# Editing a minibinder against a bacterial cupin barrel protein

A proline in a surface loop is the landmark of this site on a bacterial cupin 2 conserved barrel domain-containing protein. The starting 63-residue minibinder meets that loop and nearby tryptophans with two helices, while its C-terminal tail reaches toward the barrel's strands. All structures and outcomes here are computed predictions, and none comes from an assay.

Target: MSESRTSKYVVTELKMPESKQKIDDEYSKFAKRVLWMDDKVVEGAFHMNVAWYLKATASTMENVPHVHDSDEIIGFFSSDPADPWNLGGEVEIWLEDEKHVIDRSAMIFVPAGMWHCPLIITRVDRPIFHFTTVTGGKYNKAE

Starting binder: MSEKTKEKLQKYSDFYNKVEKRLSDPNTPDKQAEFSKKMLKVLAERMVLTLENGGDVDDLLEV

Each candidate edits the incumbent, meaning the best design so far, and is compared with it.

## 1. F15Y/V63I

This candidate is a much poorer predicted binder. In the incumbent, F15 on helix 1 lies against target E96 and W115, while terminal V63 touches target I74 and hydrogen-bonds through its backbone. Either enlargement might crowd its site, but no reliable pose emerges to check that.

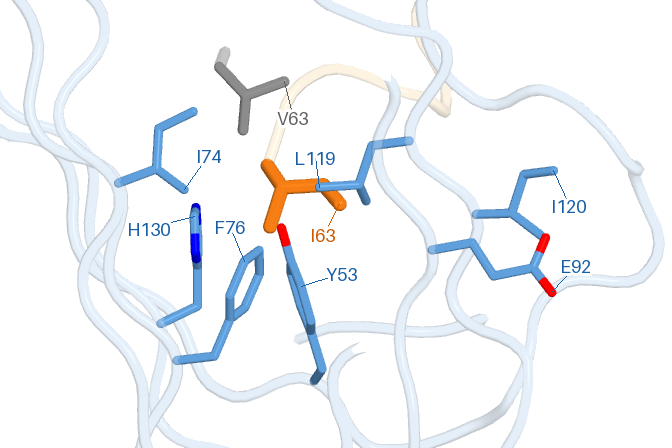
V63I overlaid on the incumbent's pose near target Y53, I74 and L119, with the old side chain gray, the new one orange and target residues blue. In every panel, a dashed line is a polar contact in that particular model; only those that persist from model to model count as bonds in the text.

## 2. F35A/S36D

Predicted affinity decreases. On helix 2, A35 still reaches target K99 but loses the phenylalanine's contact with target W94. S36 hydrogen-bonds to target D97, whereas D36 only grazes it. Lost aromatic contact and repulsion between carboxylates are both plausible costs.

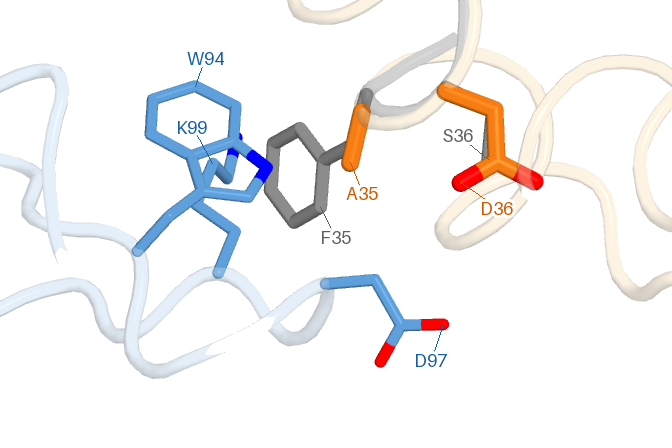
F35A/S36D beside target W94, D97 and K99, with the old binder overlaid on the new pose.

## 3. R22K/E62I

The predicted effect is negative. On helix 1, R22 forms salt bridges with target E96 and D97, but K22 keeps only the D97 pairing. In the tail, I62 preserves the backbone hydrogen bonds while giving up the glutamate's salt bridges to target K20 and R33. Either loss could matter.

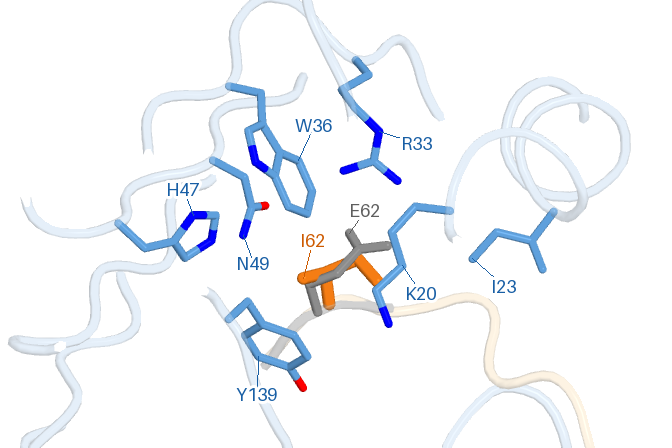
E62I among target K20, R33, W36 and Y139.

## 4. F15E/E62W

Predicted affinity decreases sharply, and the complex cannot be modelled with confidence. F15E would put an acid beside target E96 and remove a ring from target W115. E62W would push a bulky indole toward target W36 and Y139.

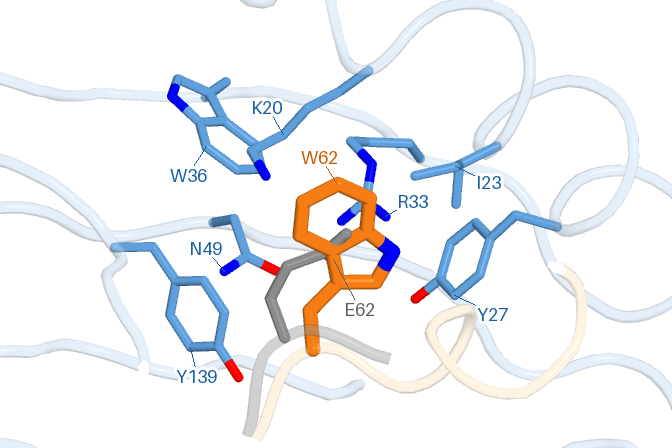
E62W with target K20, R33, W36 and Y139.

## 5. N17D/R46K

The result is a poorer predicted binder. Position 17 on helix 1 has no persistent target contact before or after, and K46 on helix 2 touches target V64 just as the arginine does. The contacts do not explain the decline.

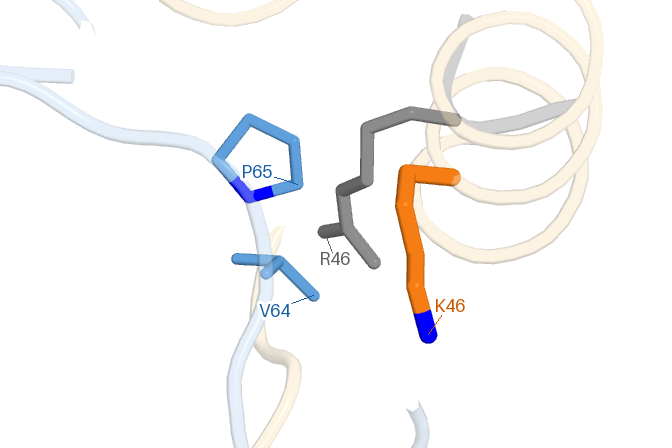
R46K next to target V64 and P65.

## 6. F15Y/M39W/D59N

The predicted effect is strongly negative, with no dependable pose. The incumbent's flexible M39 on helix 2 fits among target P65, W94 and D97, where a rigid indole may not. D59N removes the tail charge that pairs with target K141, and F15Y adds a hydroxyl near target W115. Their effects cannot be separated.

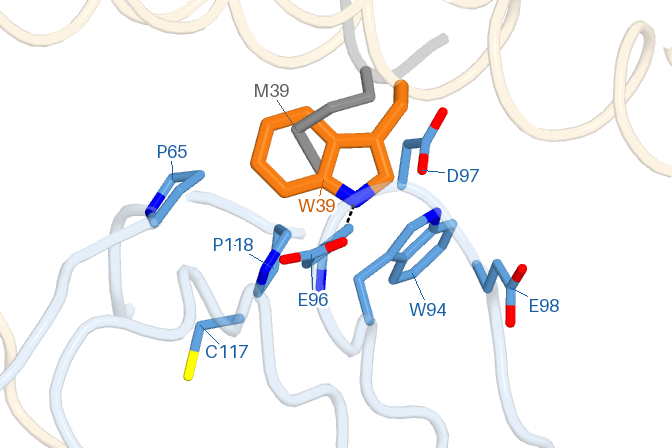
M39W among target P65, W94 and D97.

## 7. F15R/E62W

This pair makes a far poorer predicted binder, whose placement is uncertain. Arginine at 15 could in principle pair with target E96, but it sacrifices the phenyl ring against target W115. Because the bulky E62W comes along again, neither edit can be blamed alone.

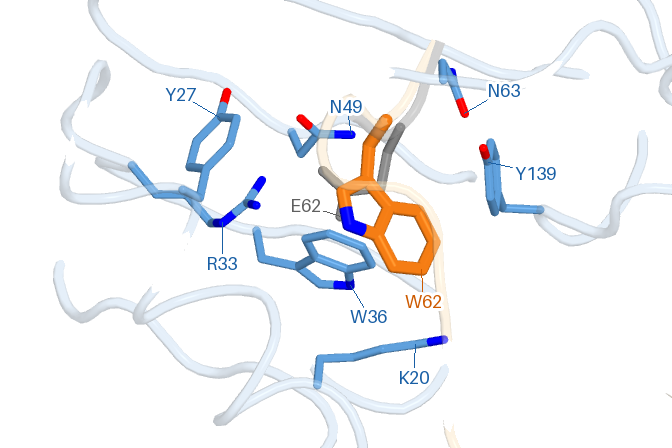
E62W beside target R33, W36, N49 and Y139.

## 8. K11R/R46H

Predicted affinity is essentially unchanged, so the incumbent stays. On helix 1, R11 keeps the lysine's contacts with target W115 and E143, while its hydrogen bond moves from the backbone of target A142 to that of E143. H46 still touches target V64 and adds P65. These look like roughly equivalent exchanges.

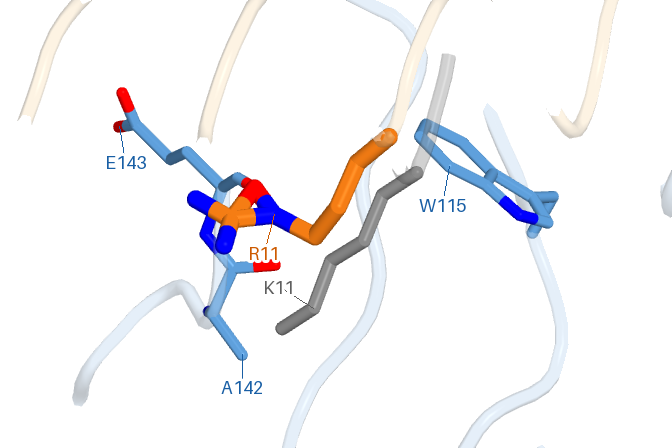
K11R near target W115, A142 and E143.

## 9. Q32R/V42A

Here predicted affinity decreases steeply, leaving no trustworthy pose. Both positions lie on helix 2, where Q32 hydrogen-bonds to the backbone of target D97 and V42 rests on target P65. Arginine may not reproduce that bond, and alanine offers the proline less nonpolar surface.

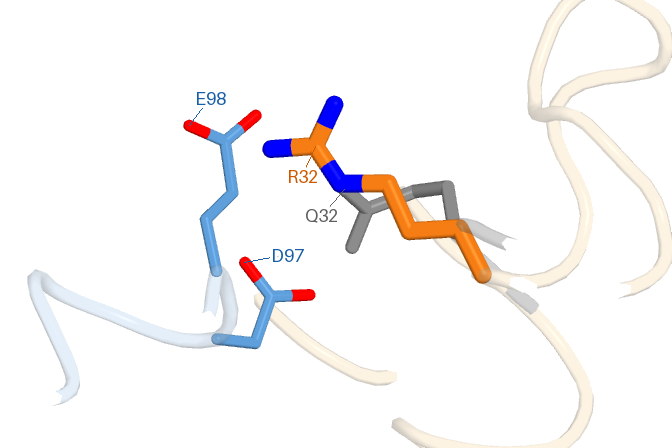
Q32R overlaid on the incumbent's pose beside target D97 and E98.

## 10. V42I/D58V

The predicted effect is positive, and both edits are carried forward. V42 reaches only target P65, whereas I42 also meets W94 and P118. In the tail, D58 has no lasting target contact and V58 just brushes target E62. Fuller hydrophobic packing is a likely explanation, though removing an acid near that glutamate may help too.

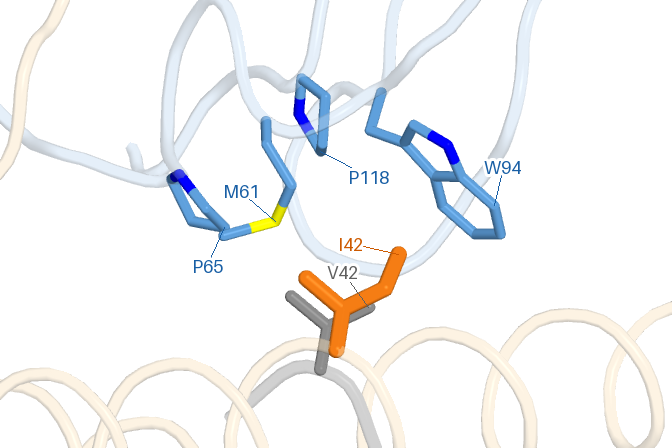
V42I among target M61, P65, W94 and P118.

## 11. S36Y/L49M/L60K

Against the new incumbent, this is a much poorer predicted binder, with no credible pose. S36Y swaps the small hydrogen-bond partner of target D97 for a large ring. L60K puts a charge where the tail leucine touches target I23, E26 and F30. L49 on helix 2 has no regular target contact to lose.

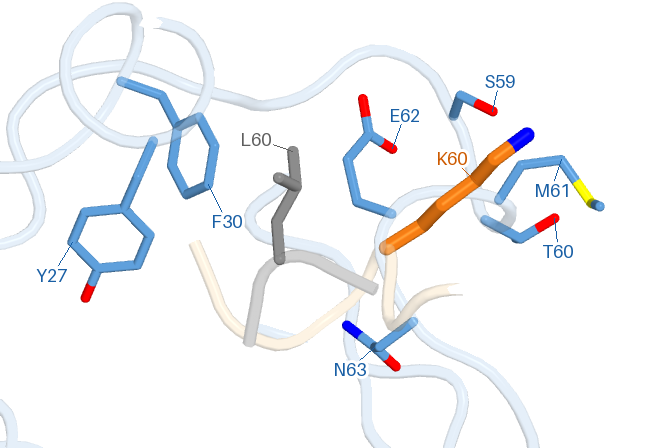
L60K overlaid on the incumbent's pose near target Y27, F30 and E62.

## 12. R46A/L60R/L61M

Predicted affinity increases, making this the incumbent. A46 retains the contact with target V64. R60 leaves target F30 but keeps I23 and E26, and gains a salt bridge and a backbone hydrogen bond with target E62. A positive charge is evidently tolerable here, despite the previous candidate.

Binder M61 keeps the leucine's contacts with target F30, N63 and L119 and adds Y53, T57, E62 and I121. A flexible methionine may fill this largely nonpolar pocket better, although no edit is tested alone.

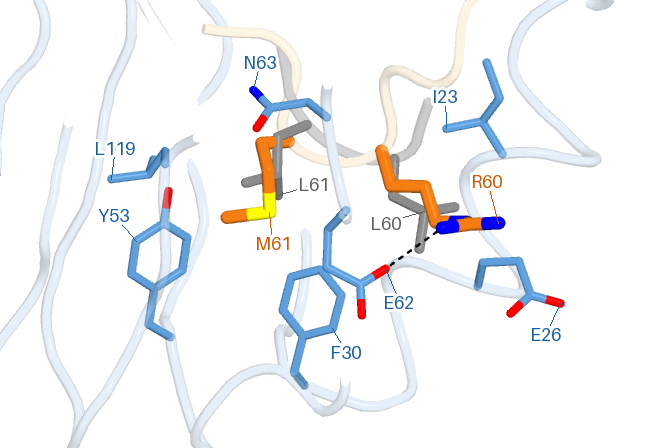
L60R and L61M with target I23, E26, F30, Y53, E62 and L119.

## 13. K11D/F15W/F35V

The predicted effect is negative and large. D11 stays on target W115 but loses the hydrogen bond to the backbone of target E143. W15 adds target P65, while V35 keeps target W94 and loses K99. Binder K18 and R22 also lose their salt bridges to target E96, and binder S36 its bond to target D97. The helices probably sit less well against this acidic loop.

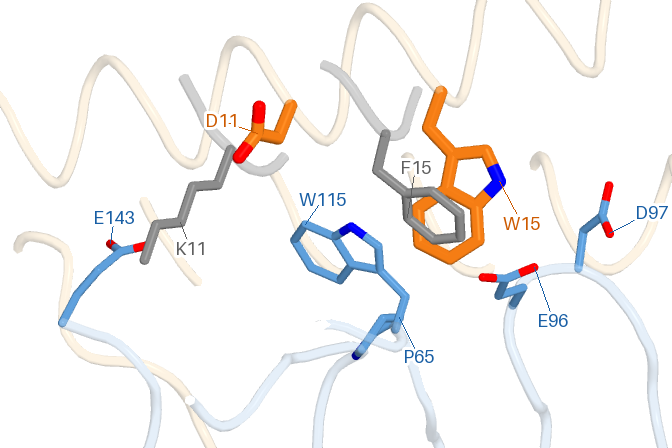
F15W and K11D near target P65, E96, W115 and E143.

## 14. Y12E/E62A

Predicted affinity holds about level, and neither edit is kept. On helix 1, E12 loses the tyrosine's hydrogen bond to the backbone of target P65 and hardly reaches target W115. A62 drops the salt bridge to target R33 but retains contacts with target W36 and Y139 and its backbone bond to N49. The charge at 62 appears dispensable, unless other changes compensate.

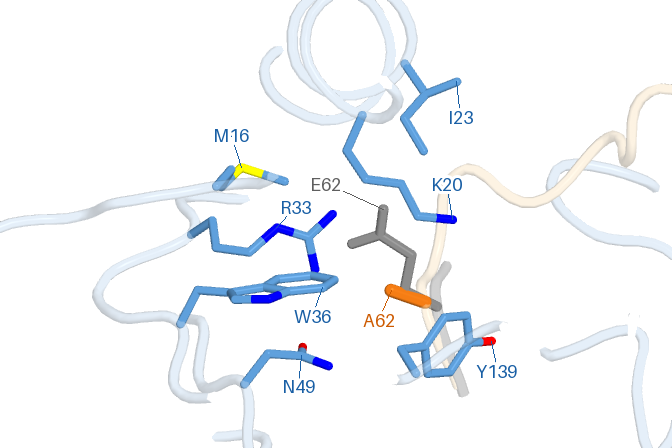
E62A among target R33, W36, N49 and Y139.

## 15. A46N/V58A

This candidate is a poorer predicted binder. N46 still touches target V64. In the incumbent, V58 now lies against target E62 and shares a backbone hydrogen bond with target V64, and A58 loses both. Binder I42 and E45 also lose touch with target M61, suggesting a looser grip on that loop.

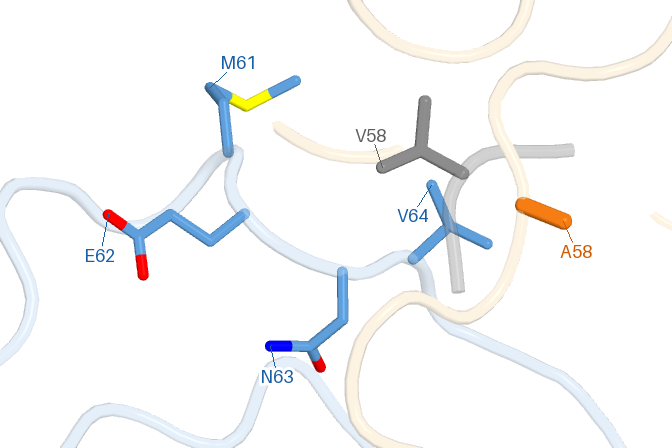
V58A beside target M61, E62, N63 and V64.

## 16. V57L/E62N

Predicted affinity increases, and both edits are kept. In the tail, L57 stays on target V64 but loses K141. N62 replaces the salt bridge to target R33 with a hydrogen bond, keeping the contacts with target W36, Y139 and N49. Binder Y12 gains packing against target P65, and binder L49 against target M61. A compact amide may suit position 62, but the gain belongs to the pair.

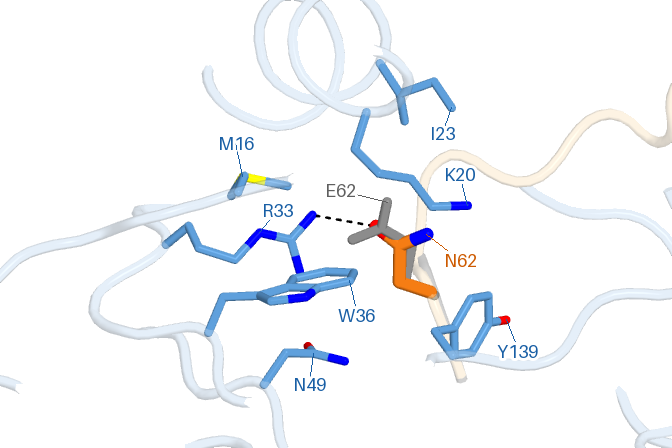
E62N with target R33, W36, N49 and Y139.

## What the predictions favor

Candidate 16 is the best overall, carrying V42I/R46A/V57L/D58V/L60R/L61M/E62N. It is a far better predicted binder than the start, and its interface is modelled with confidence.

Final binder: MSEKTKEKLQKYSDFYNKVEKRLSDPNTPDKQAEFSKKMLKILAEAMVLTLENGGDLVDRMNV

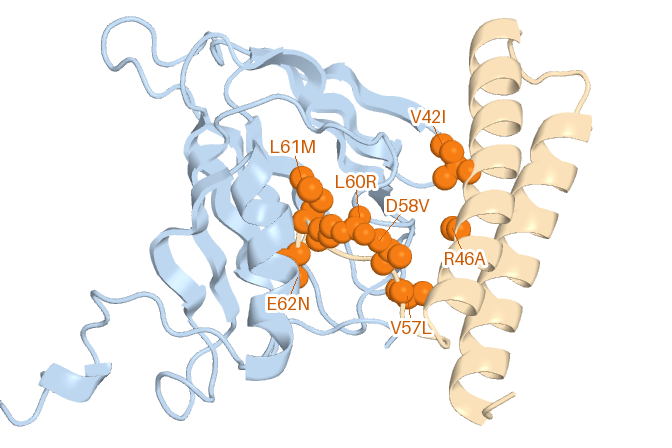
The final complex, with the target pale blue, the binder pale orange and side chains that differ from the start as orange spheres.

Since the edits come in groups, preferences at single positions are inferences. On the binder's helices, the predictions favor nonpolar side chains around target P65, W94 and W115: F15, F35, M39 and I42. The acidic target loop at E96 and D97 is matched by basic K18 and R22 and by hydrogen bonds from Q32 and S36. Alanine suffices at 46.

In the binder's tail, they favor aliphatic residues at 57 and 58, arginine at 60 facing target E62, and methionine at 61 in the pocket by target F30 and L119. Position 62 suits a compact polar residue near target R33, and V63 anchors the end through its backbone.

The changes to avoid, judging by the poorer predicted binders, are replacing F15, shrinking 35, 42 or 58, putting an acid or a large ring at 36, and placing tryptophan at 39 or 62.